The target is a thiol:disulfide interchange protein from Planctomycetaceae.

Target sequence: MKRALCLTALVTLSIFTLSTNSQAAPPFSFSKQAEPELNWQSDLQAAHKVATAQNKPMLLVFGADWCHYCKKLERETLNSKELSTYVNQSFVPVHIDVDKEKKVAQILKVSGLPCTIVLSPNADLLGRIDGFHTASPFHKQLEAARVKHQVIQRASSTAQ

Starting minibinder sequence: DKKIEKMYKFFVDMLKKYKKSGNENFKIIAYLIVVEIKIEFEKNGDKDSEKFLSKIRKLRKLLA

Predicted starting complex, target first:
Amino acid sequence: MKRALCLTALVTLSIFTLSTNSQAAPPFSFSKQAEPELNWQSDLQAAHKVATAQNKPMLLVFGADWCHYCKKLERETLNSKELSTYVNQSFVPVHIDVDKEKKVAQILKVSGLPCTIVLSPNADLLGRIDGFHTASPFHKQLEAARVKHQVIQRASSTAQ
Amino acid sequence: DKKIEKMYKFFVDMLKKYKKSGNENFKIIAYLIVVEIKIEFEKNGDKDSEKFLSKIRKLRKLLA
Repeated sequence: MKRALCLTALVTLSIFTLSTNSQAAPPFSFSKQAEPELNWQSDLQAAHKVATAQNKPMLLVFGADWCHYCKKLERETLNSKELSTYVNQSFVPVHIDVDKEKKVAQILKVSGLPCTIVLSPNADLLGRIDGFHTASPFHKQLEAARVKHQVIQRASSTAQ
Repeated sequence: DKKIEKMYKFFVDMLKKYKKSGNENFKIIAYLIVVEIKIEFEKNGDKDSEKFLSKIRKLRKLLA
């Protein structure tokens, strides 16, 4: 009984060596001061699965290859120092190409680009941002959507 | 009124296609139709929208 506690150090060394090998994506980039890349999901199905598992709103960024202001929004607003970490922490981002995903754009009534729509995993519309915005006003609109998600979540939890 | 009923029929059709094929595209389209119905309910307070949302909750619980 007394000897079992002295051997815990060997178990911790084994765990340490195992944890250094697999899935070893560094938790942060060593290219210091660079904004982190947004964790873009490959499609809406993938985004919905992640959003459901993590209980986060999805950020649907509608665009097209020919859309100049869509590229500007991503480069200057979404990838900004103010928003990149915030979006990765609080949302599940996904691109929706309106030329490839015509049904999605039609259902959500996307008529102009860029358009950003925030949806909960439970099909709540949390926000809609039409056109280009700089980081500060865009951030305020995303925060309002995040708060709306939390309010809806708390109402659902207390009703259970 | 007829708009919401058409949306609901489309939702049911997408769920049936999902159950038959396992194709996740039908499930995600069904999800988006629910978003559209909720938007119409919030905009108008429509009794038909509320009725169909109740039916959708029951169906989604059976499929979850």

All structures and outcomes here are model predictions, and none has been checked by experiment.

Does the binder edit N25S give tighter binding than the baseline, the best design so far, which for now is the starting sequence?

Prediction: No, binding is about as tight. N25, in the binder's second helix, makes a hydrogen bond to the target's Q45, and serine makes one too. Either small polar side chain seems able to serve this partner. The baseline keeps N25.

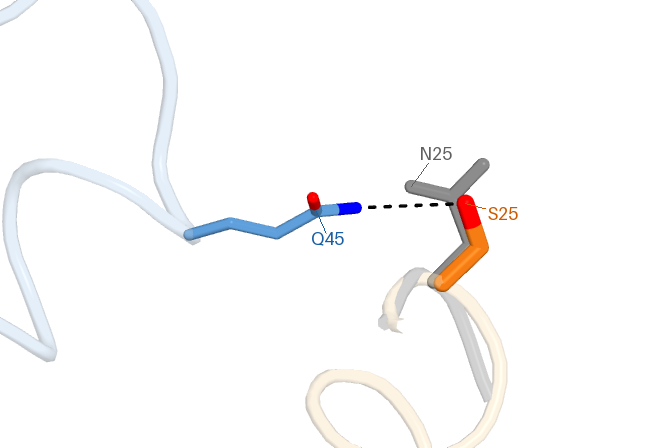
N25S beside target Q45, with the old side chain in gray, the new one in orange and target residues in blue. In every panel, a dashed line is a polar contact in that particular model; some don't hold up in repeat predictions, and the text doesn't count them.

Is Y31E tolerated without loss of affinity?

Prediction: No, much affinity is lost. Y31, on the same helix, packs against target H48, M58, L119, P121 and A123 and forms a hydrogen bond with the backbone of S120. With glutamate, the complex cannot be modelled with confidence. A likely reason is that a charged group is costly to bury on this largely nonpolar patch. Y31 stays.

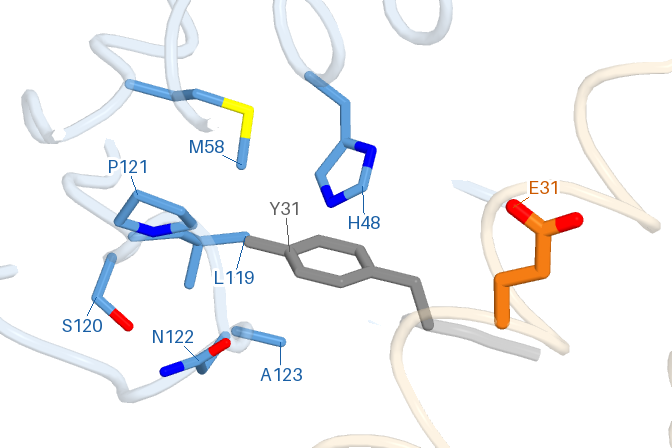
Y31E with target H48, M58 and the stretch from L119 to A123.

Does V35L make the association with the target less stable?

Prediction: Yes, far less stable. The binder's V35 lies one helical turn beyond Y31, against target L119 and A123. Leucine is also hydrophobic, but it reaches farther and branches at a different point, which may crowd the site. The candidate has no reliable binding geometry and is dropped.

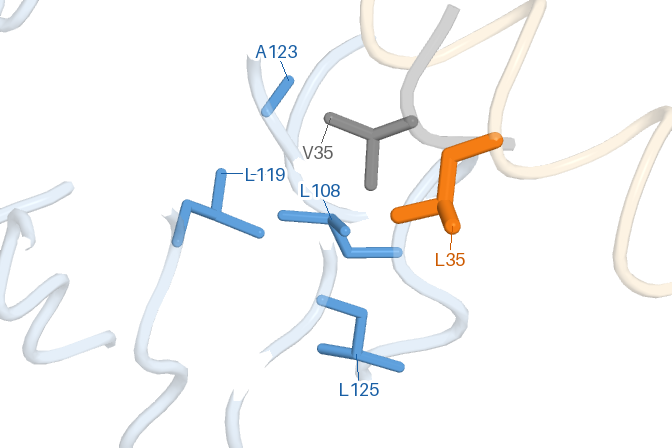
V35L with target L108, L119, A123 and L125.

Is V35M a favourable change for binding?

Prediction: No, it is strongly unfavourable. Methionine is unbranched and flexible, so it can often adapt where leucine cannot. Here, valine's packing on target L119 and A123 again gives way to an uncertain arrangement, suggesting that flexibility does not make up for extra length. The baseline keeps V35.

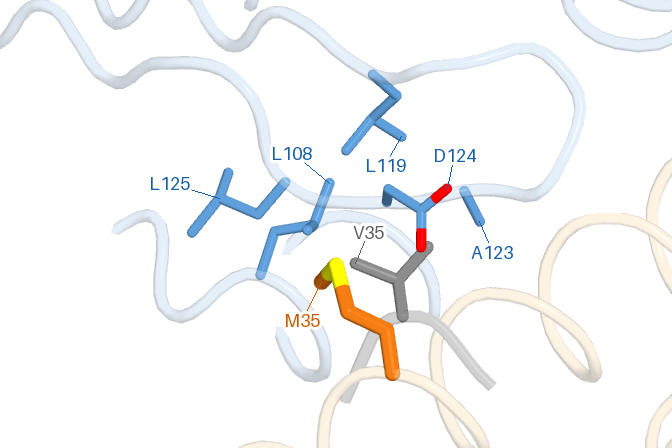
V35M with target L108, L119 and A123 to L125.

Would K38Q make the binder better?

Prediction: Probably, yes. K38, farther along the second helix, faces a target loop, where it hydrogen-bonds to the backbone of N122, packs on A123 and forms a salt bridge with D124. Glutamine trades these contacts for hydrogen bonds to the backbone of A123 and L125, plus packing on L125. Its amide can both donate and accept hydrogen bonds, which may suit exposed backbone better than lysine's charged tip does.

Other binder residues adjust as well. V35 gains contact with target L125, I39 moves from L125 to L108 and K109, and I29 loses contact with I107. K38Q is carried forward in the new baseline.

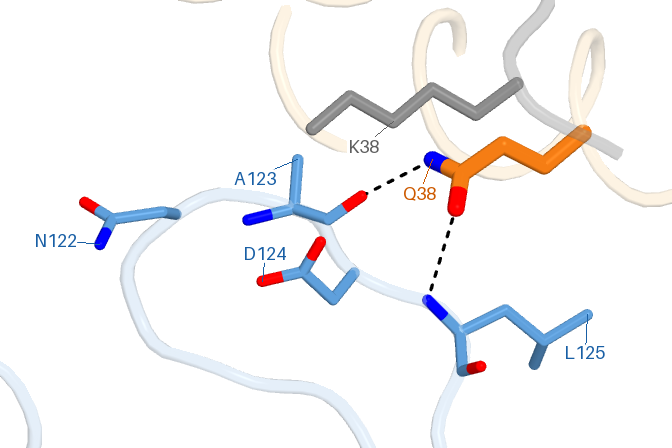
K38Q with target N122, A123, D124 and L125.

Does the V34Q candidate bind more tightly than the baseline?

Prediction: No, far less tightly. The binder's V34 rests on target A123. Glutamine keeps that contact and adds hydrogen bonds to the backbone of N122 and A123, while binder R57 gains a salt bridge with target D124. However, binder I28 loses contact with target L44, and Y31 with M58 and L119. The longer side chain may shift the helix, gaining polar contacts at the expense of more valuable hydrophobic packing. V34 stays.

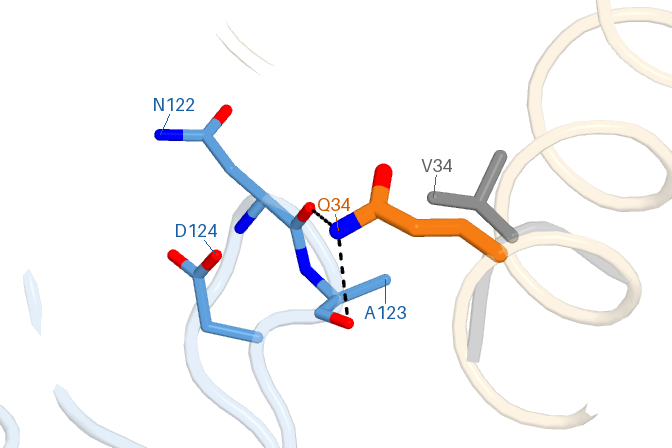
V34Q with target N122, A123 and D124.

Is Q38V tolerated without loss of affinity?

Prediction: No, affinity is lost. Valine's side chain cannot replace glutamine's hydrogen bonds to the backbone of target A123 and L125, and it only grazes those residues. Binder L32 also loses its packing on target V104 and L108, and V35 on L125. This suggests that Q38 helps seat the neighbouring turns of the helix, and the baseline keeps it.

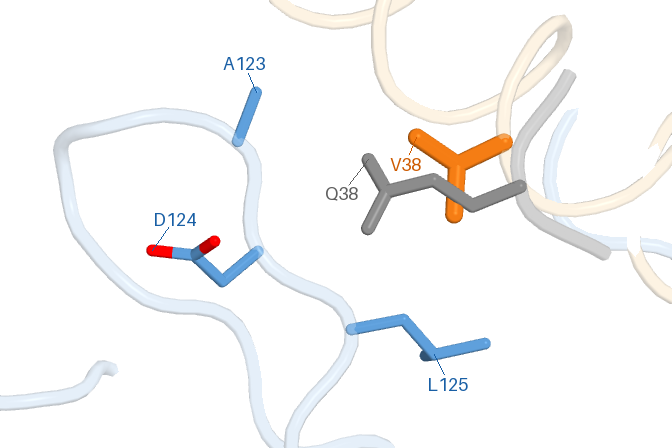
Q38V with target A123, D124 and L125.

Does Q38N make the association less stable?

Prediction: Yes, it becomes less stable. Asparagine carries the same amide on a side chain one carbon shorter. It still bonds to the backbone of target A123 but no longer engages L125. Binder L32 again loses target V104 and L108, and V35 loses L125. A new salt bridge between binder E42 and target K148 does not make up the difference. Reach appears to matter along with chemistry, and Q38 stays.

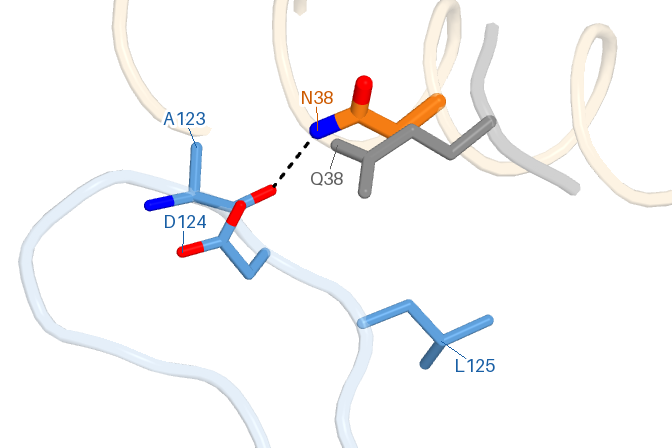
Q38N with target A123, D124 and L125.

Is V35I a favourable change for binding?

Prediction: No, it is highly unfavourable. In the current baseline, V35 nestles among target L108, L119, A123 and L125. Isoleucine preserves valine's branching and adds just one carbon, yet the candidate has no dependable placement on the target. Together with leucine and methionine, this points to a site with very little spare room. The edit is discarded.

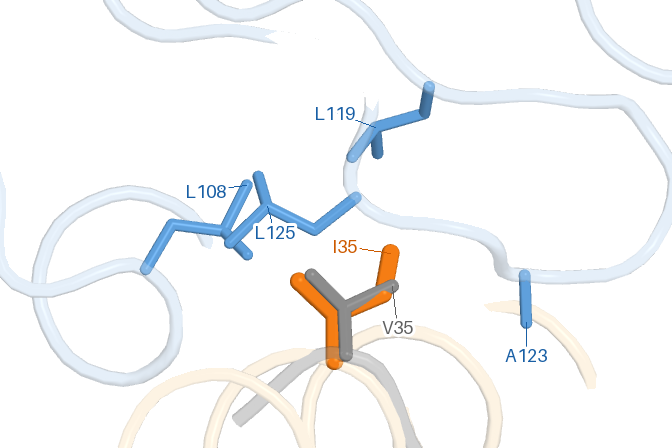
V35I laid onto the earlier design's pose, with target L108, L119, A123 and L125.

Would E42F make the binder better?

Prediction: Probably not; it looks about the same. E42, late in the binder's second helix, only brushes target L125, whereas phenylalanine packs against it. A ring beside a leucine is a reasonable pairing, but the contact may be too peripheral to matter much. The baseline keeps E42.

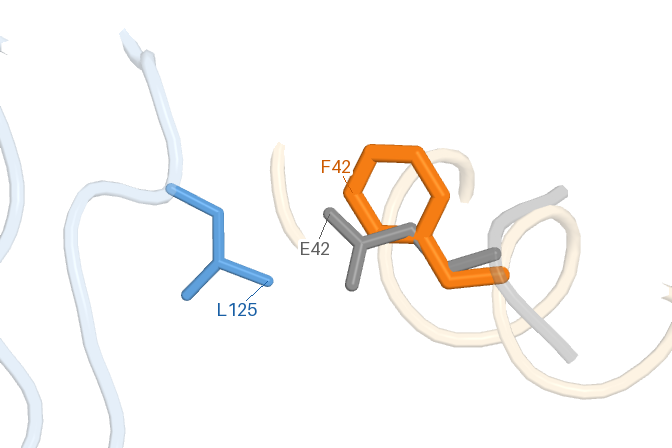
E42F with target L125.

Does the E24N candidate bind more tightly than the baseline?

Prediction: No, about as tightly. E24 sits at the opposite end of the helix's binding face, against target Q45. Asparagine is shorter and neutral but rests on the same residue, so glutamate's charge seems to contribute little here. The edit is not carried forward.

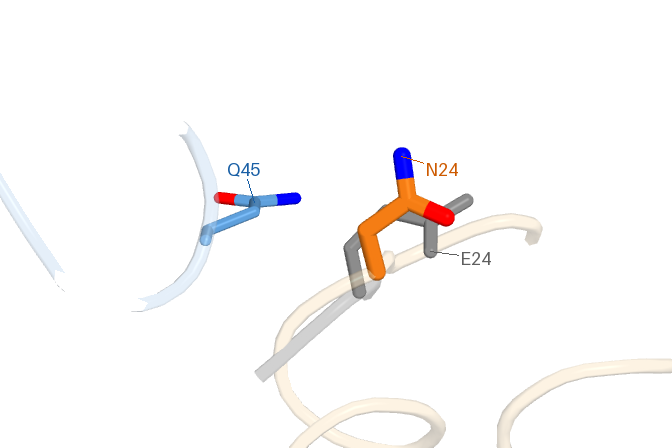
E24N with target Q45.

Is I39Y tolerated without loss of affinity?

Prediction: No, affinity drops. The binder's I39 packs on target L108 and K109, while tyrosine lies against L125 instead. Binder F10 gains contact with target I107, and binder R60 loses its packing on N122. The bulky ring may not fit where isoleucine sits, and its new contacts appear to be a poor exchange. I39 stays.

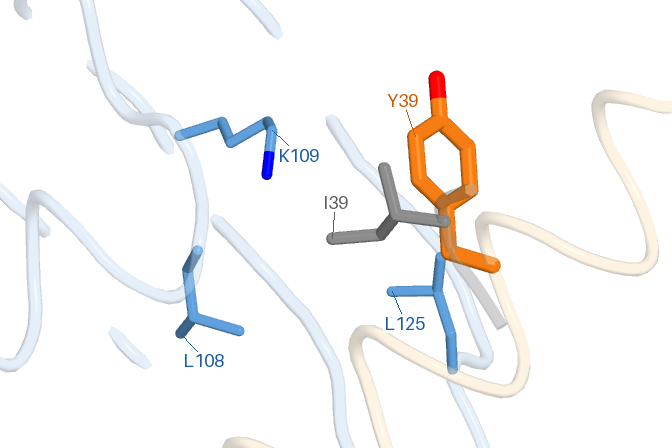
I39Y with target L108, K109 and L125.

Does V35D make the association less stable?

Prediction: Yes, much less stable. Aspartate is close to valine in size, but it would bring a negative charge among the nonpolar side chains of target L108, L119, A123 and L125. No trustworthy model of the complex emerges. The site seems to require hydrophobic character as well as compactness, and the baseline keeps V35.

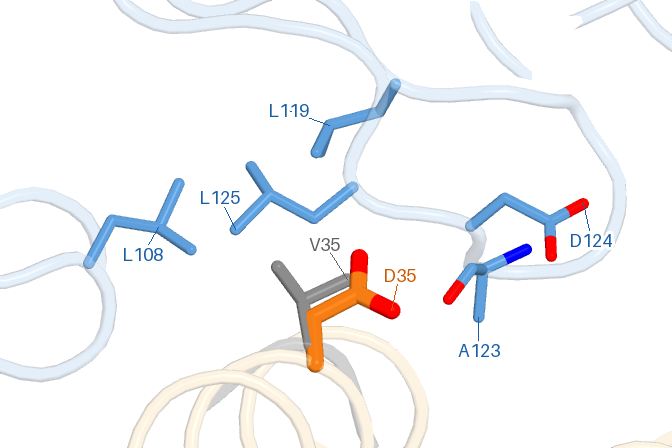
V35D laid onto the earlier design's pose, with target L108, L119 and A123 to L125.

Is Q38Y a favourable change for binding?

Prediction: No, it is unfavourable. Tyrosine packs on target L125, as glutamine does, but makes no hydrogen bond to the backbone of A123 or L125. Binder V35 also loses contact with L125. Simply covering this leucine is apparently not enough: of the residues tried at position 38, only glutamine bonds to its backbone. Q38 stays.

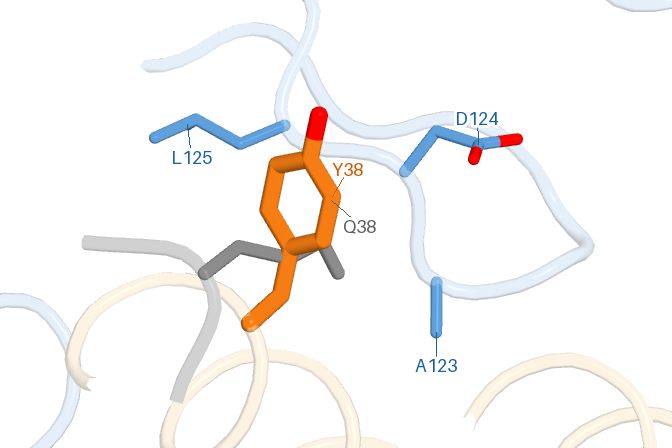
Q38Y with target A123, D124 and L125.

Would Y31I make the binder better?

Prediction: Probably not; it looks much the same. Isoleucine retains packing on target H48 and A123 but gives up M58, L119, P121 and the hydrogen bond to the S120 backbone. The contacts alone do not explain why this costs so little. Set beside Y31E, the result suggests that a sizeable hydrophobic side chain matters more here than the ring or its hydroxyl. The baseline keeps Y31.

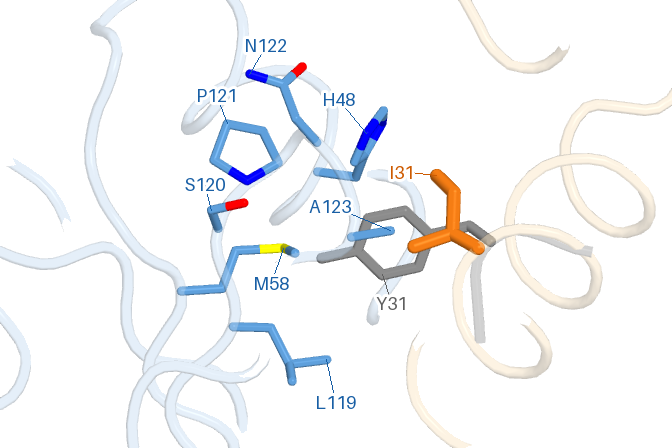
Y31I with target H48, M58 and the stretch from L119 to A123.

Does the I28M candidate bind more tightly than the baseline?

Prediction: Yes, more tightly. I28, early in the binder's second helix, packs on L44, Q45 and H48 of a target helix. Methionine touches the same residues, so no new partner accounts for the gain. Its longer, flexible side chain may settle more closely against this surface, and it generally suits a helix better than isoleucine does. I28M joins K38Q in the new baseline.

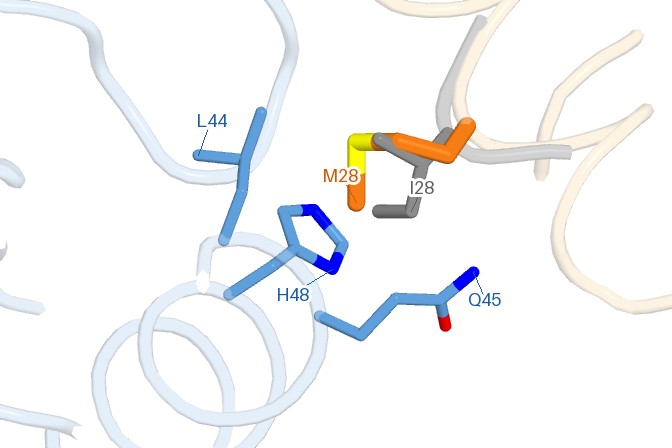
I28M with target L44, Q45 and H48.

Is E24D tolerated without loss of affinity?

Prediction: Yes, with affinity about unchanged. In this baseline, E24 hydrogen-bonds to target Q45 through the binder's own backbone, and aspartate does the same. A backbone bond need not depend on the side chain, which fits the similar result for asparagine. With nothing clearly gained, E24 stays.

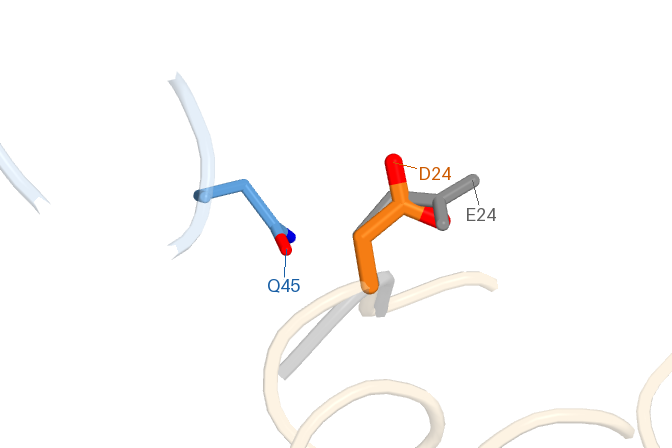
E24D with target Q45.

Does K43E make the association less stable?

Prediction: No, stability is about the same. K43, late in the binder's second helix, has no persistent contact with the target. Glutamate there forms a salt bridge with target K109, and so does binder E40. Meanwhile, binder E36 loses both its packing and its salt bridge with K109, and binder K3 ends up near that lysine's like charge. The target lysine seems to change partners for no net benefit. The baseline keeps K43.

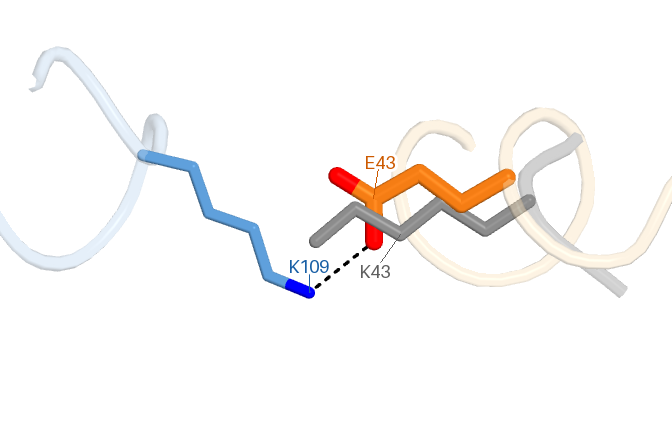
K43E with target K109.

Is E36K a favourable change for binding?

Prediction: No, it is very unfavourable. E36, in the middle of the binder's second helix, packs on target I107 and K109 and forms a salt bridge with K109. Lysine would replace that attraction with repulsion, a plausible reason why this candidate cannot be placed on the target with confidence. E36 stays.

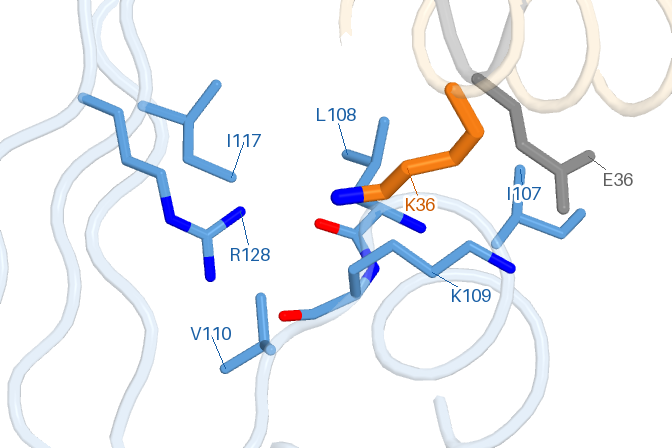
E36K laid onto the earlier design's pose, with target I107 to V110, I117 and R128.

The best design overall carries K38Q and I28M. It is predicted to bind far better than the starting design, and its interface is modelled with confidence.

Final minibinder sequence: DKKIEKMYKFFVDMLKKYKKSGNENFKMIAYLIVVEIQIEFEKNGDKDSEKFLSKIRKLRKLLA

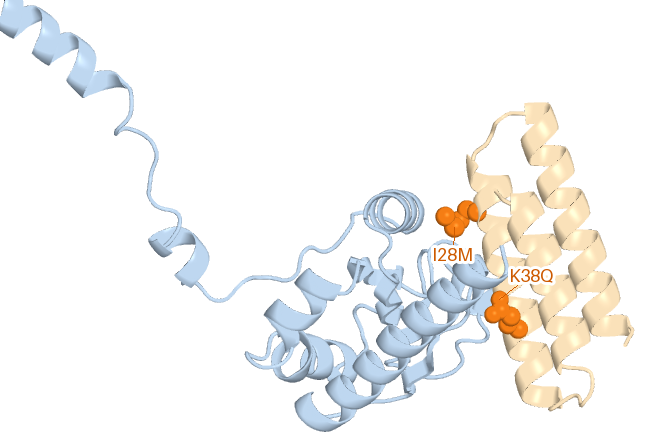
The whole final complex, with the target in pale blue, the binder in pale orange and the side chains that differ from the start as orange spheres.

For this target, the predictions favour a binder helix with a closely fitted hydrophobic face at positions 28, 31, 32, 35 and 39. Methionine is preferred to isoleucine at 28, against target L44, Q45 and H48. Position 31 accepts tyrosine or isoleucine but not glutamate. Position 35 appears the most demanding, with valine favoured over both larger hydrophobic residues and aspartate. Isoleucine fares better than tyrosine at 39, and valine far better than glutamine at neighbouring position 34. Binder L32 packs on target L44, V104, I107 and L108, although it is never edited itself.

Beside that face, the predictions favour glutamine at 38, with the reach to bond to the backbone of target A123 and L125, and glutamate at 36, opposite target K109. In the final model, R60 of the binder's third helix also engages target N122 and D124, but its contribution is untested. The edits tried at binder positions 24, 25, 42 and 43 make little predicted difference. The changes to avoid are charge at 31 or 35, extra bulk at 35 or 39, a positive charge at 36, and new hydrogen bonds that come at the cost of the central packing.